Scientist: The surface this nanobody covers on its target, an acetyltransferase, is mostly loops, with a few helix and strand residues.

The target sequence is: MTTERDKMLAGQLYDASDAELKTARKQAREKIRNFNQEVVDTKRTELLKSWLGSTGENIYIEPHFACDYGTNIHVGENFYANFNCTMLDVCEIRIGKNAMLGPNVQLLTPLHPLDAEERIAGLEYGAPITIGDNVWIGGGAIILPGVKLGNNVVVGAGAVVTKSFGDNVVIAGNPARVIKRIDNEMGEI

The starting nanobody is: QVQLQESGGGLVQAGGSLRLSCTTSGFTLDELAVSWFRQAPGEEREFVGAIFVQTETTYYADSVKGRFTISRDNAKNTFYLQMNSLKTEDTAVYYCAALGFLPGVGLASRYWGQGTQVTVSS

Folding the sequences together gives this model.
Amino acid sequence: MTTERDKMLAGQLYDASDAELKTARKQAREKIRNFNQEVVDTKRTELLKSWLGSTGENIYIEPHFACDYGTNIHVGENFYANFNCTMLDVCEIRIGKNAMLGPNVQLLTPLHPLDAEERIAGLEYGAPITIGDNVWIGGGAIILPGVKLGNNVVVGAGAVVTKSFGDNVVIAGNPARVIKRIDNEMGEI
Amino acid sequence: QVQLQESGGGLVQAGGSLRLSCTTSGFTLDELAVSWFRQAPGEEREFVGAIFVQTETTYYADSVKGRFTISRDNAKNTFYLQMNSLKTEDTAVYYCAALGFLPGVGLASRYWGQGTQVTVSS
């Protein structure tokens, strides 16, 4: 482990004030500004495809989008995010096909030390977020670091997802819990 | 009370293999990540590798990549470091560390084991 970027991605204690990381975040801020000021849909999508870690072909994100780097965000085919979504990607954020995010959804991979001296020194941790296929995330929901959501998950508006959930559930609340199971996967046409 | 205990250290000849274990206890929920570090006398502690518990994604230091493998026991809170093709420069005290997450607070702490000695003889 030789760089602070390597430590960051691996969930190790890293220095967010590192010059390489500061430069990368500054570059991301410029891309965020260009994206959020662009009124032409196809140009916004082109910016995402050239910037994000990987994308599907047919993706759409409404402004005002925010992230730390962008390069650690991976979205699948037919990804949609509504206005004012935040994806803090100090660790990887991976999202499957056909995911839809309501407005003001937050995907948060950064963690700060409980130890005050480490936190004051600007040291951080992170943990990745992984979201499966066909997931719907209601407006204002917050997904915390290290969470894995399976396929066909529905997250209620305003939910705070503190732990992982498997396939085919509706989750809601703070902390989020299963409120319904989805039984309609018989593949009817 | 989070506690970590390493085991499986010992003396091994260069080219040999050894498997270390890290048993975690006192977590009320799943750990976010478990990592291995090592420290040779007079040197700083060096990252060896890590696994993110939920995604099982692994990362390794360049010095051990391809030789060391981190895994988890599905039925237990036990994590392994399989060390193959050992070299004399792998001689060190090996520590496991766990990154714990406090529910509802949004802050994290890293917890350390006591370490286990690995000695690779020429």

Colleague: The nanobody's CDR3 lies against target Leu111, His112, Leu114 and Tyr125, while CDR2 and the framework reach target Leu9 through Gln12. Numbering is sequential along each chain, with no antibody scheme. Every structure and outcome here is computed, and none is confirmed by experiment.

Scientist: Would you expect isoleucine in place of Tyr59 to help the nanobody engage the target?

Colleague: No, it should hinder engagement greatly. This CDR2 tyrosine rests on target Leu9 and Ala10, and with isoleucine the nanobody cannot be placed reliably. A broad ring may cover that bit of helix better than a short, branched chain.

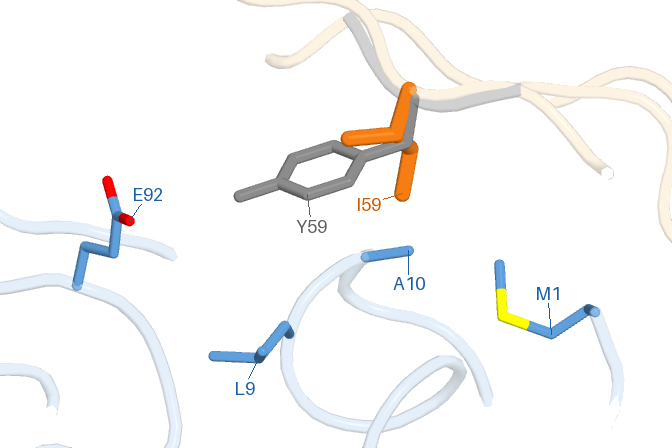
Isoleucine (orange) in place of Tyr59 (gray), overlaid on the earlier pose, near target Leu9 and Ala10 (blue). Only one of the repeated predictions is pictured each time, with dashes for its possible hydrogen bonds; the description keeps to bonds found in a majority of the models.

Scientist: Is it a worse binder with asparagine in place of Gly106 and serine in place of Ala108?

Colleague: Yes, it is predicted to bind far worse. In CDR3, Gly106 grazes target Leu111 and His112, while Ala108 sits on that leucine and forms backbone hydrogen bonds with target His112 and Leu114. The variant has no dependable placement. Polar groups may suit this greasy patch poorly, though either swap could be responsible.

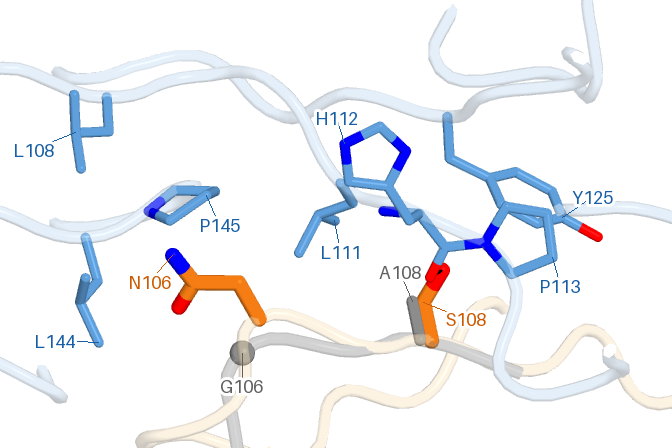
Asparagine in place of Gly106 and serine in place of Ala108, near target Leu111 and His112.

Scientist: Is leucine in place of Gly106 likely to make it stickier?

Colleague: Yes, likely stickier, and this becomes the current lead. Where glycine hardly made contact, leucine nestles against target Leu111, Leu144 and Pro145, and its backbone bonds to that of target His112. It probably fills unused hydrophobic space.

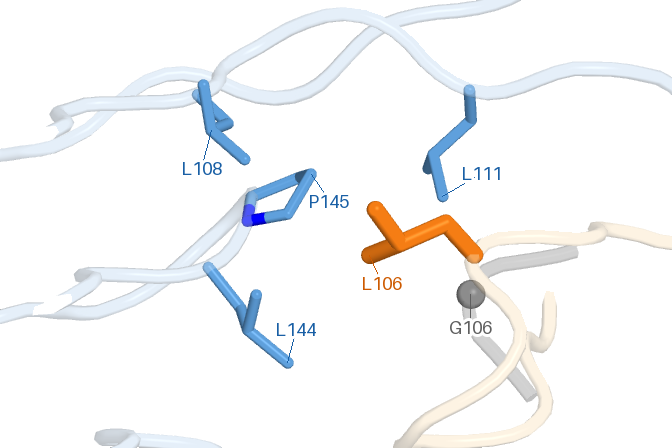
Leucine in place of Gly106, near target Leu111, Leu144 and Pro145.

Scientist: How do serine in place of Pro103 and glutamine in place of Leu107 affect binding strength?

Colleague: Predicted strength falls sharply. In the current lead's CDR3, Pro103 meets target Thr162 and Leu107 covers target His112 and Leu114. The variant's position is too uncertain to read contacts from. A looser loop or lost hydrophobic cover could be the cause.

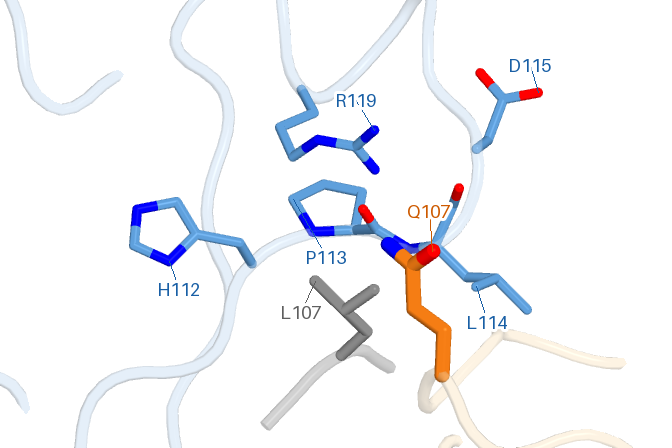
Glutamine in place of Leu107, overlaid on the earlier pose, near target His112 and Leu114.

Scientist: What do you predict for isoleucine in place of Thr57 with arginine in place of Phe101?

Colleague: Probably stronger engagement, so both carry forward. In CDR2, Thr57 had no consistent contact, whereas isoleucine reaches target Pro128, and nearby Thr55 gains target Thr130. In CDR3, arginine keeps phenylalanine's contact with target Leu111, adds Leu144, and hydrogen-bonds to the target backbone at Pro145 and Thr162. Its long stem and polar tip seem to suit this mixed surface, but neither swap can be credited alone.

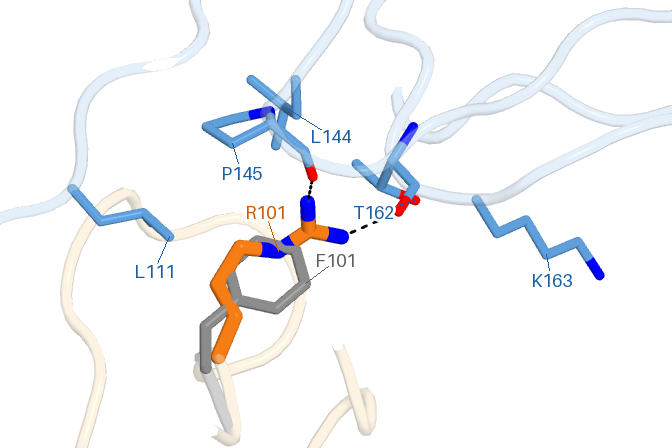
Arginine in place of Phe101, near target Leu144, Pro145 and Thr162.

Scientist: With lysine in place of Arg110, is it worse than the current lead?

Colleague: No, it should bind about the same, and arginine stays. Lysine preserves this CDR3 position's hydrogen bond to target Gln12 and leans on target Tyr125, so either long, positive chain appears to serve.

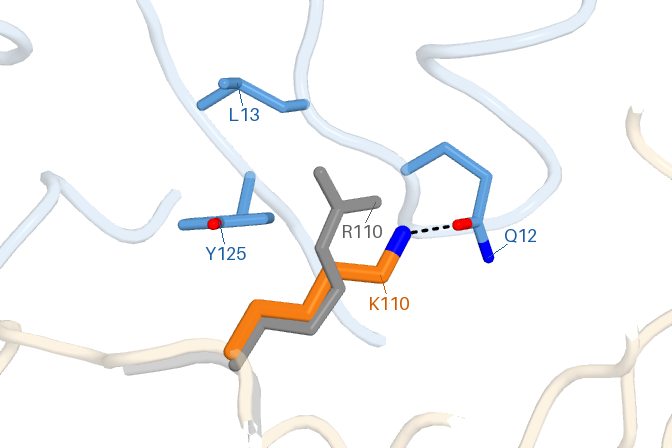
Lysine in place of Arg110, near target Gln12 and Tyr125.

Scientist: Would methionine in place of Phe52 and glutamine in place of Leu107 help?

Colleague: No, they should hinder engagement badly. The CDR2 phenylalanine spans target Ala10, Gly11, Ala127 and Pro128, and methionine retains only the proline. Glutamine keeps target Leu114 but trades His112 for Pro113. Nanobody Thr55 and Leu102 lose contacts too. Losing a ring that bridges two target segments plausibly matters, though this step cannot separate the swaps.

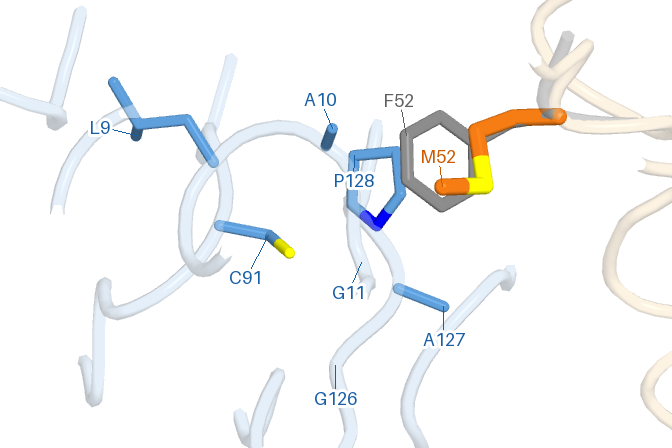
Methionine in place of Phe52, near target Ala10, Gly11, Ala127 and Pro128.

Scientist: Is tyrosine in place of Ala108 likely to make it stickier?

Colleague: No, likely much less sticky. Tyrosine only brushes the target, and alanine's backbone bonds to target His112 and Leu114 disappear. Nanobody Arg101 loses much of its hold, despite new contacts at nanobody Leu32 and Ser35. The ring seems too bulky to let CDR3 settle.

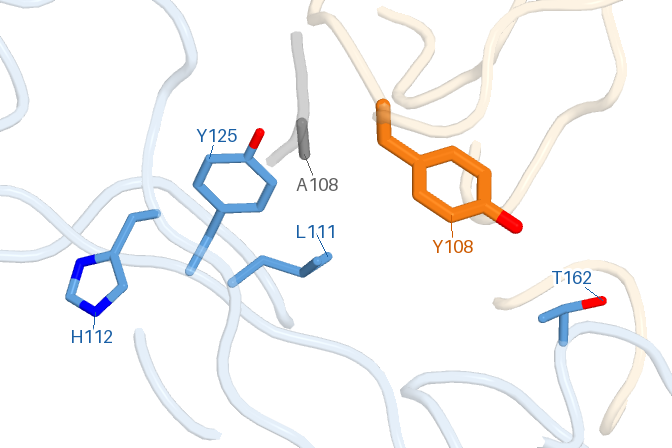
Tyrosine in place of Ala108, near target Leu111, His112 and Tyr125.

Scientist: What is the impact of phenylalanine in place of Tyr59 together with tyrosine in place of Ala108?

Colleague: Computed binding strength drops steeply. Phenylalanine still covers target Leu9 and Ala10, but nanobody Tyr108 again lacks the backbone bonds. Given the previous step, that swap is probably enough to explain the loss.

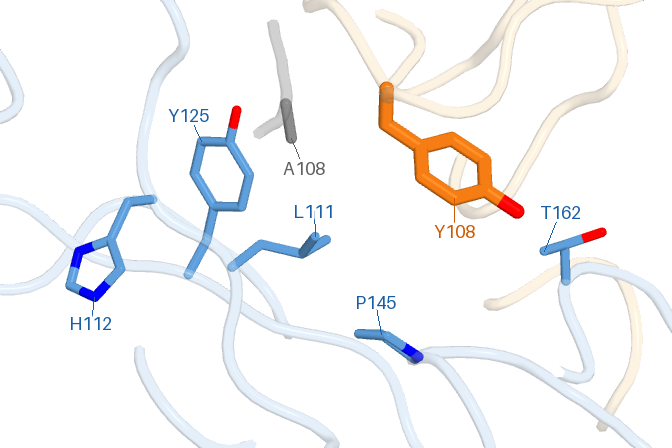
Tyrosine in place of Ala108, near target Leu111, Pro145 and Thr162.

Scientist: What follows from histidine in place of Gly104 and tryptophan in place of Leu106?

Colleague: Probably weaker engagement. Glycine skimmed target Leu144 and Thr162, while histidine reaches target Pro175. Tryptophan keeps the backbone bond but exchanges target Leu111 and Pro145 for Leu108, Ile142 and Leu144. These CDR3 contacts do not clearly explain the decline.

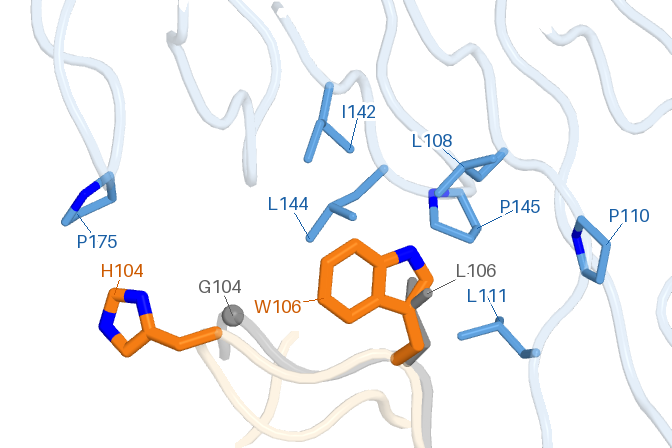
Histidine in place of Gly104 and tryptophan in place of Leu106, near target Ile142, Leu144 and Pro175.

Scientist: Would you expect isoleucine in place of Leu99 and glutamine in place of Ala108 to help?

Colleague: No, engagement should suffer greatly. Yet isoleucine in CDR3 still touches target Tyr125, and glutamine keeps alanine's contacts while also reaching that tyrosine. The contacts leave this loss unexplained.

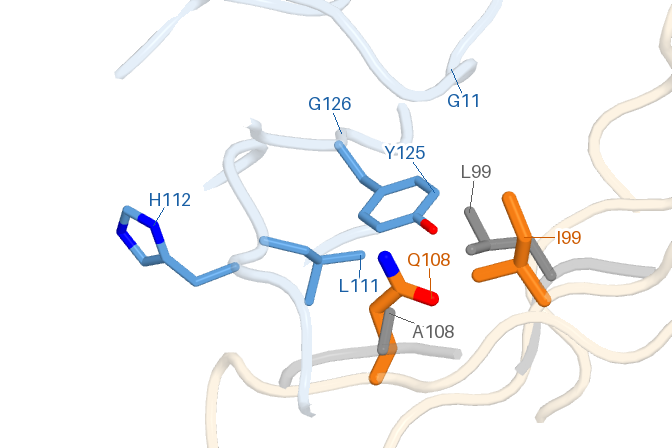
Isoleucine in place of Leu99 and glutamine in place of Ala108, near target Leu111 and Tyr125.

Scientist: Does aspartate in place of Thr55 make a worse binder than the current lead?

Colleague: No, predicted binding is about the same, and threonine stays. Its packing against target Pro128 and Thr130 gives way to a hydrogen bond with Thr130, while nanobody Ile57 leaves that proline. The gain and losses in CDR2 may cancel.

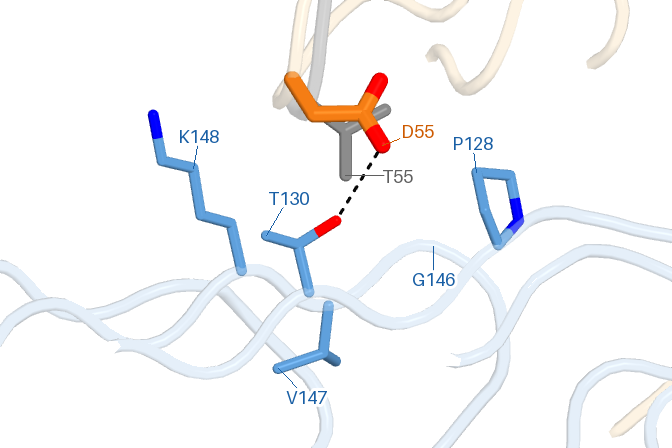
Aspartate in place of Thr55, near target Pro128 and Thr130.

Scientist: Is glycine in place of Ser35 likely to make it stickier?

Colleague: No, likely less sticky. This CDR1 serine lightly touches target Gln12, whereas glycine has no lasting contact, and nanobody Thr55 loses target Thr130. Serine may also support the nanobody's local structure.

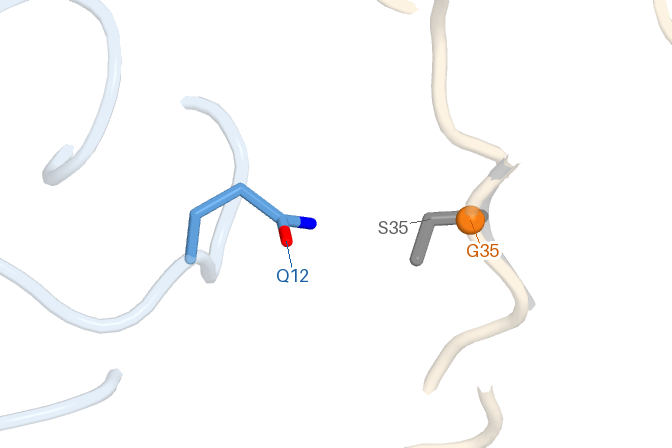
Glycine in place of Ser35, near target Gln12.

Scientist: What does threonine in place of Val105 do to binding strength?

Colleague: Predicted strength increases, and the swap joins the current lead. Valine made no regular contact, and threonine only grazes target Leu144. Nanobody Leu32 gains target Leu111, while nanobody Leu102 loses target Leu114. The contacts offer little explanation, though a polar group may suit an apparently exposed CDR3 position.

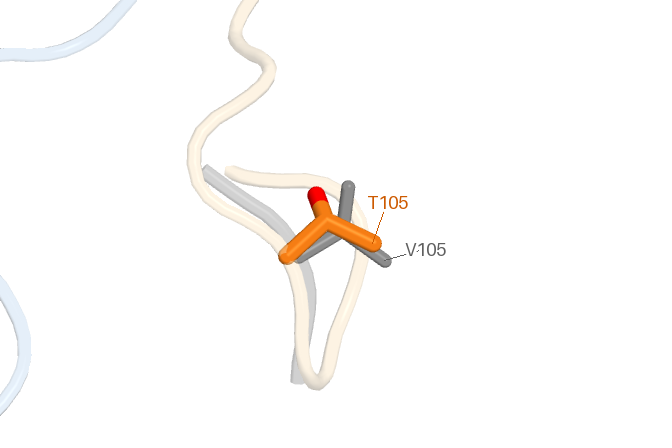
Threonine in place of Val105, with no target residue close enough to draw.

Scientist: What do you predict for lysine in place of Leu32 and glycine in place of Ala108?

Colleague: Probably far weaker engagement. The CDR1 leucine rests on target Leu111 and Ala127, whereas lysine merely skims the surface. Glycine keeps the backbone bonds but loses target Leu111. Both swaps uncover that leucine, which a new bond from nanobody Tyr59 to target Leu9 apparently cannot offset.

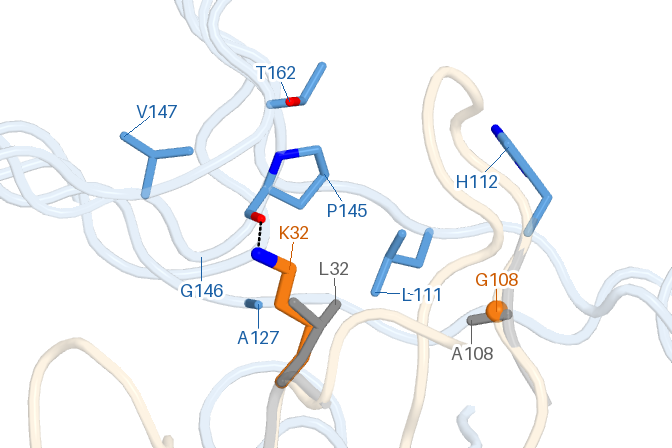
Lysine in place of Leu32 and glycine in place of Ala108, near target Leu111 and Ala127.

Scientist: Would tyrosine in place of Leu32 and glutamate in place of Arg110 help?

Colleague: No, they should hinder engagement severely. Tyrosine retains leucine's contacts and bonds to the backbone of target Gly11. Glutamate bonds to target Tyr125 instead of Gln12, and nanobody Phe47, Phe52 and Gln54 lose contacts while others appear. Charge reversal or added bulk may shift the fit.

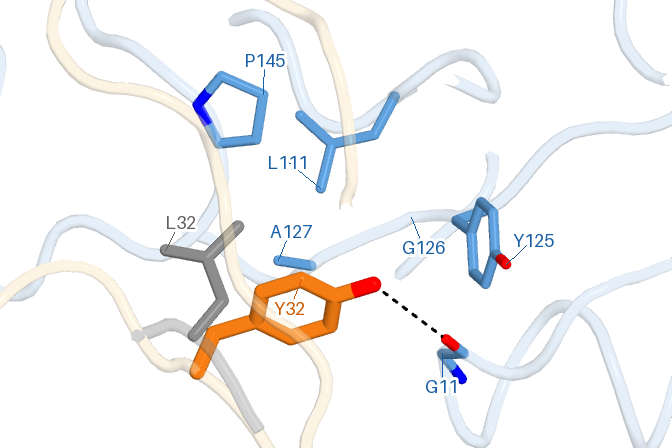
Tyrosine in place of Leu32, near target Gly11, Leu111 and Ala127.

Scientist: Which design ranks best overall?

Colleague: The one combining Ile57, Arg101, Thr105 and Leu106. It has a confidently modelled interface and is predicted to bind far better than the start.

Its sequence is: QVQLQESGGGLVQAGGSLRLSCTTSGFTLDELAVSWFRQAPGEEREFVGAIFVQTEITYYADSVKGRFTISRDNAKNTFYLQMNSLKTEDTAVYYCAALGRLPGTLLASRYWGQGTQVTVSS

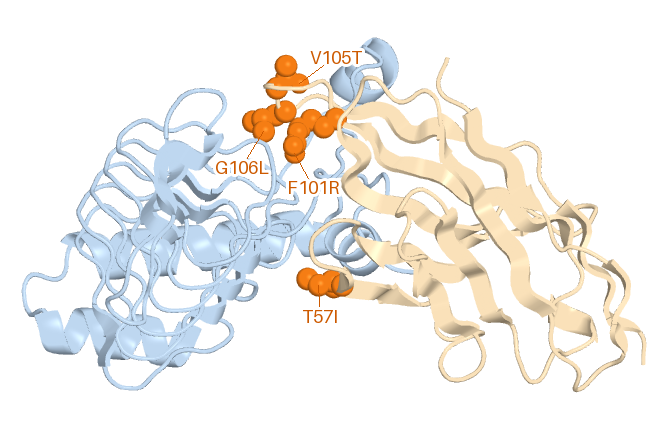
The final complex, with the target pale blue, the nanobody pale orange and side chains differing from the start as orange spheres.

Scientist: So what does this target want from a binder?

Colleague: The predictions favor hydrophobic cover around target Leu111, Leu114 and Pro145, supplied by nanobody Leu32, Leu106, Leu107 and a small Ala108, with backbone bonds to target His112 and Leu114. They favor aromatic rings at nanobody positions 52 and 59, over target Leu9, Ala10 and Pro128, and a long, positive chain at 110 for target Gln12. Nanobody Ile57 and Arg101 are favored as a pair, along with threonine at 105.

They argue against tyrosine at nanobody position 108, isoleucine at 59 and glycine at 35. Other replacements for Ala108, glutamine at 107, lysine at 32 and glutamate at 110 also look risky, though that evidence comes only from paired swaps.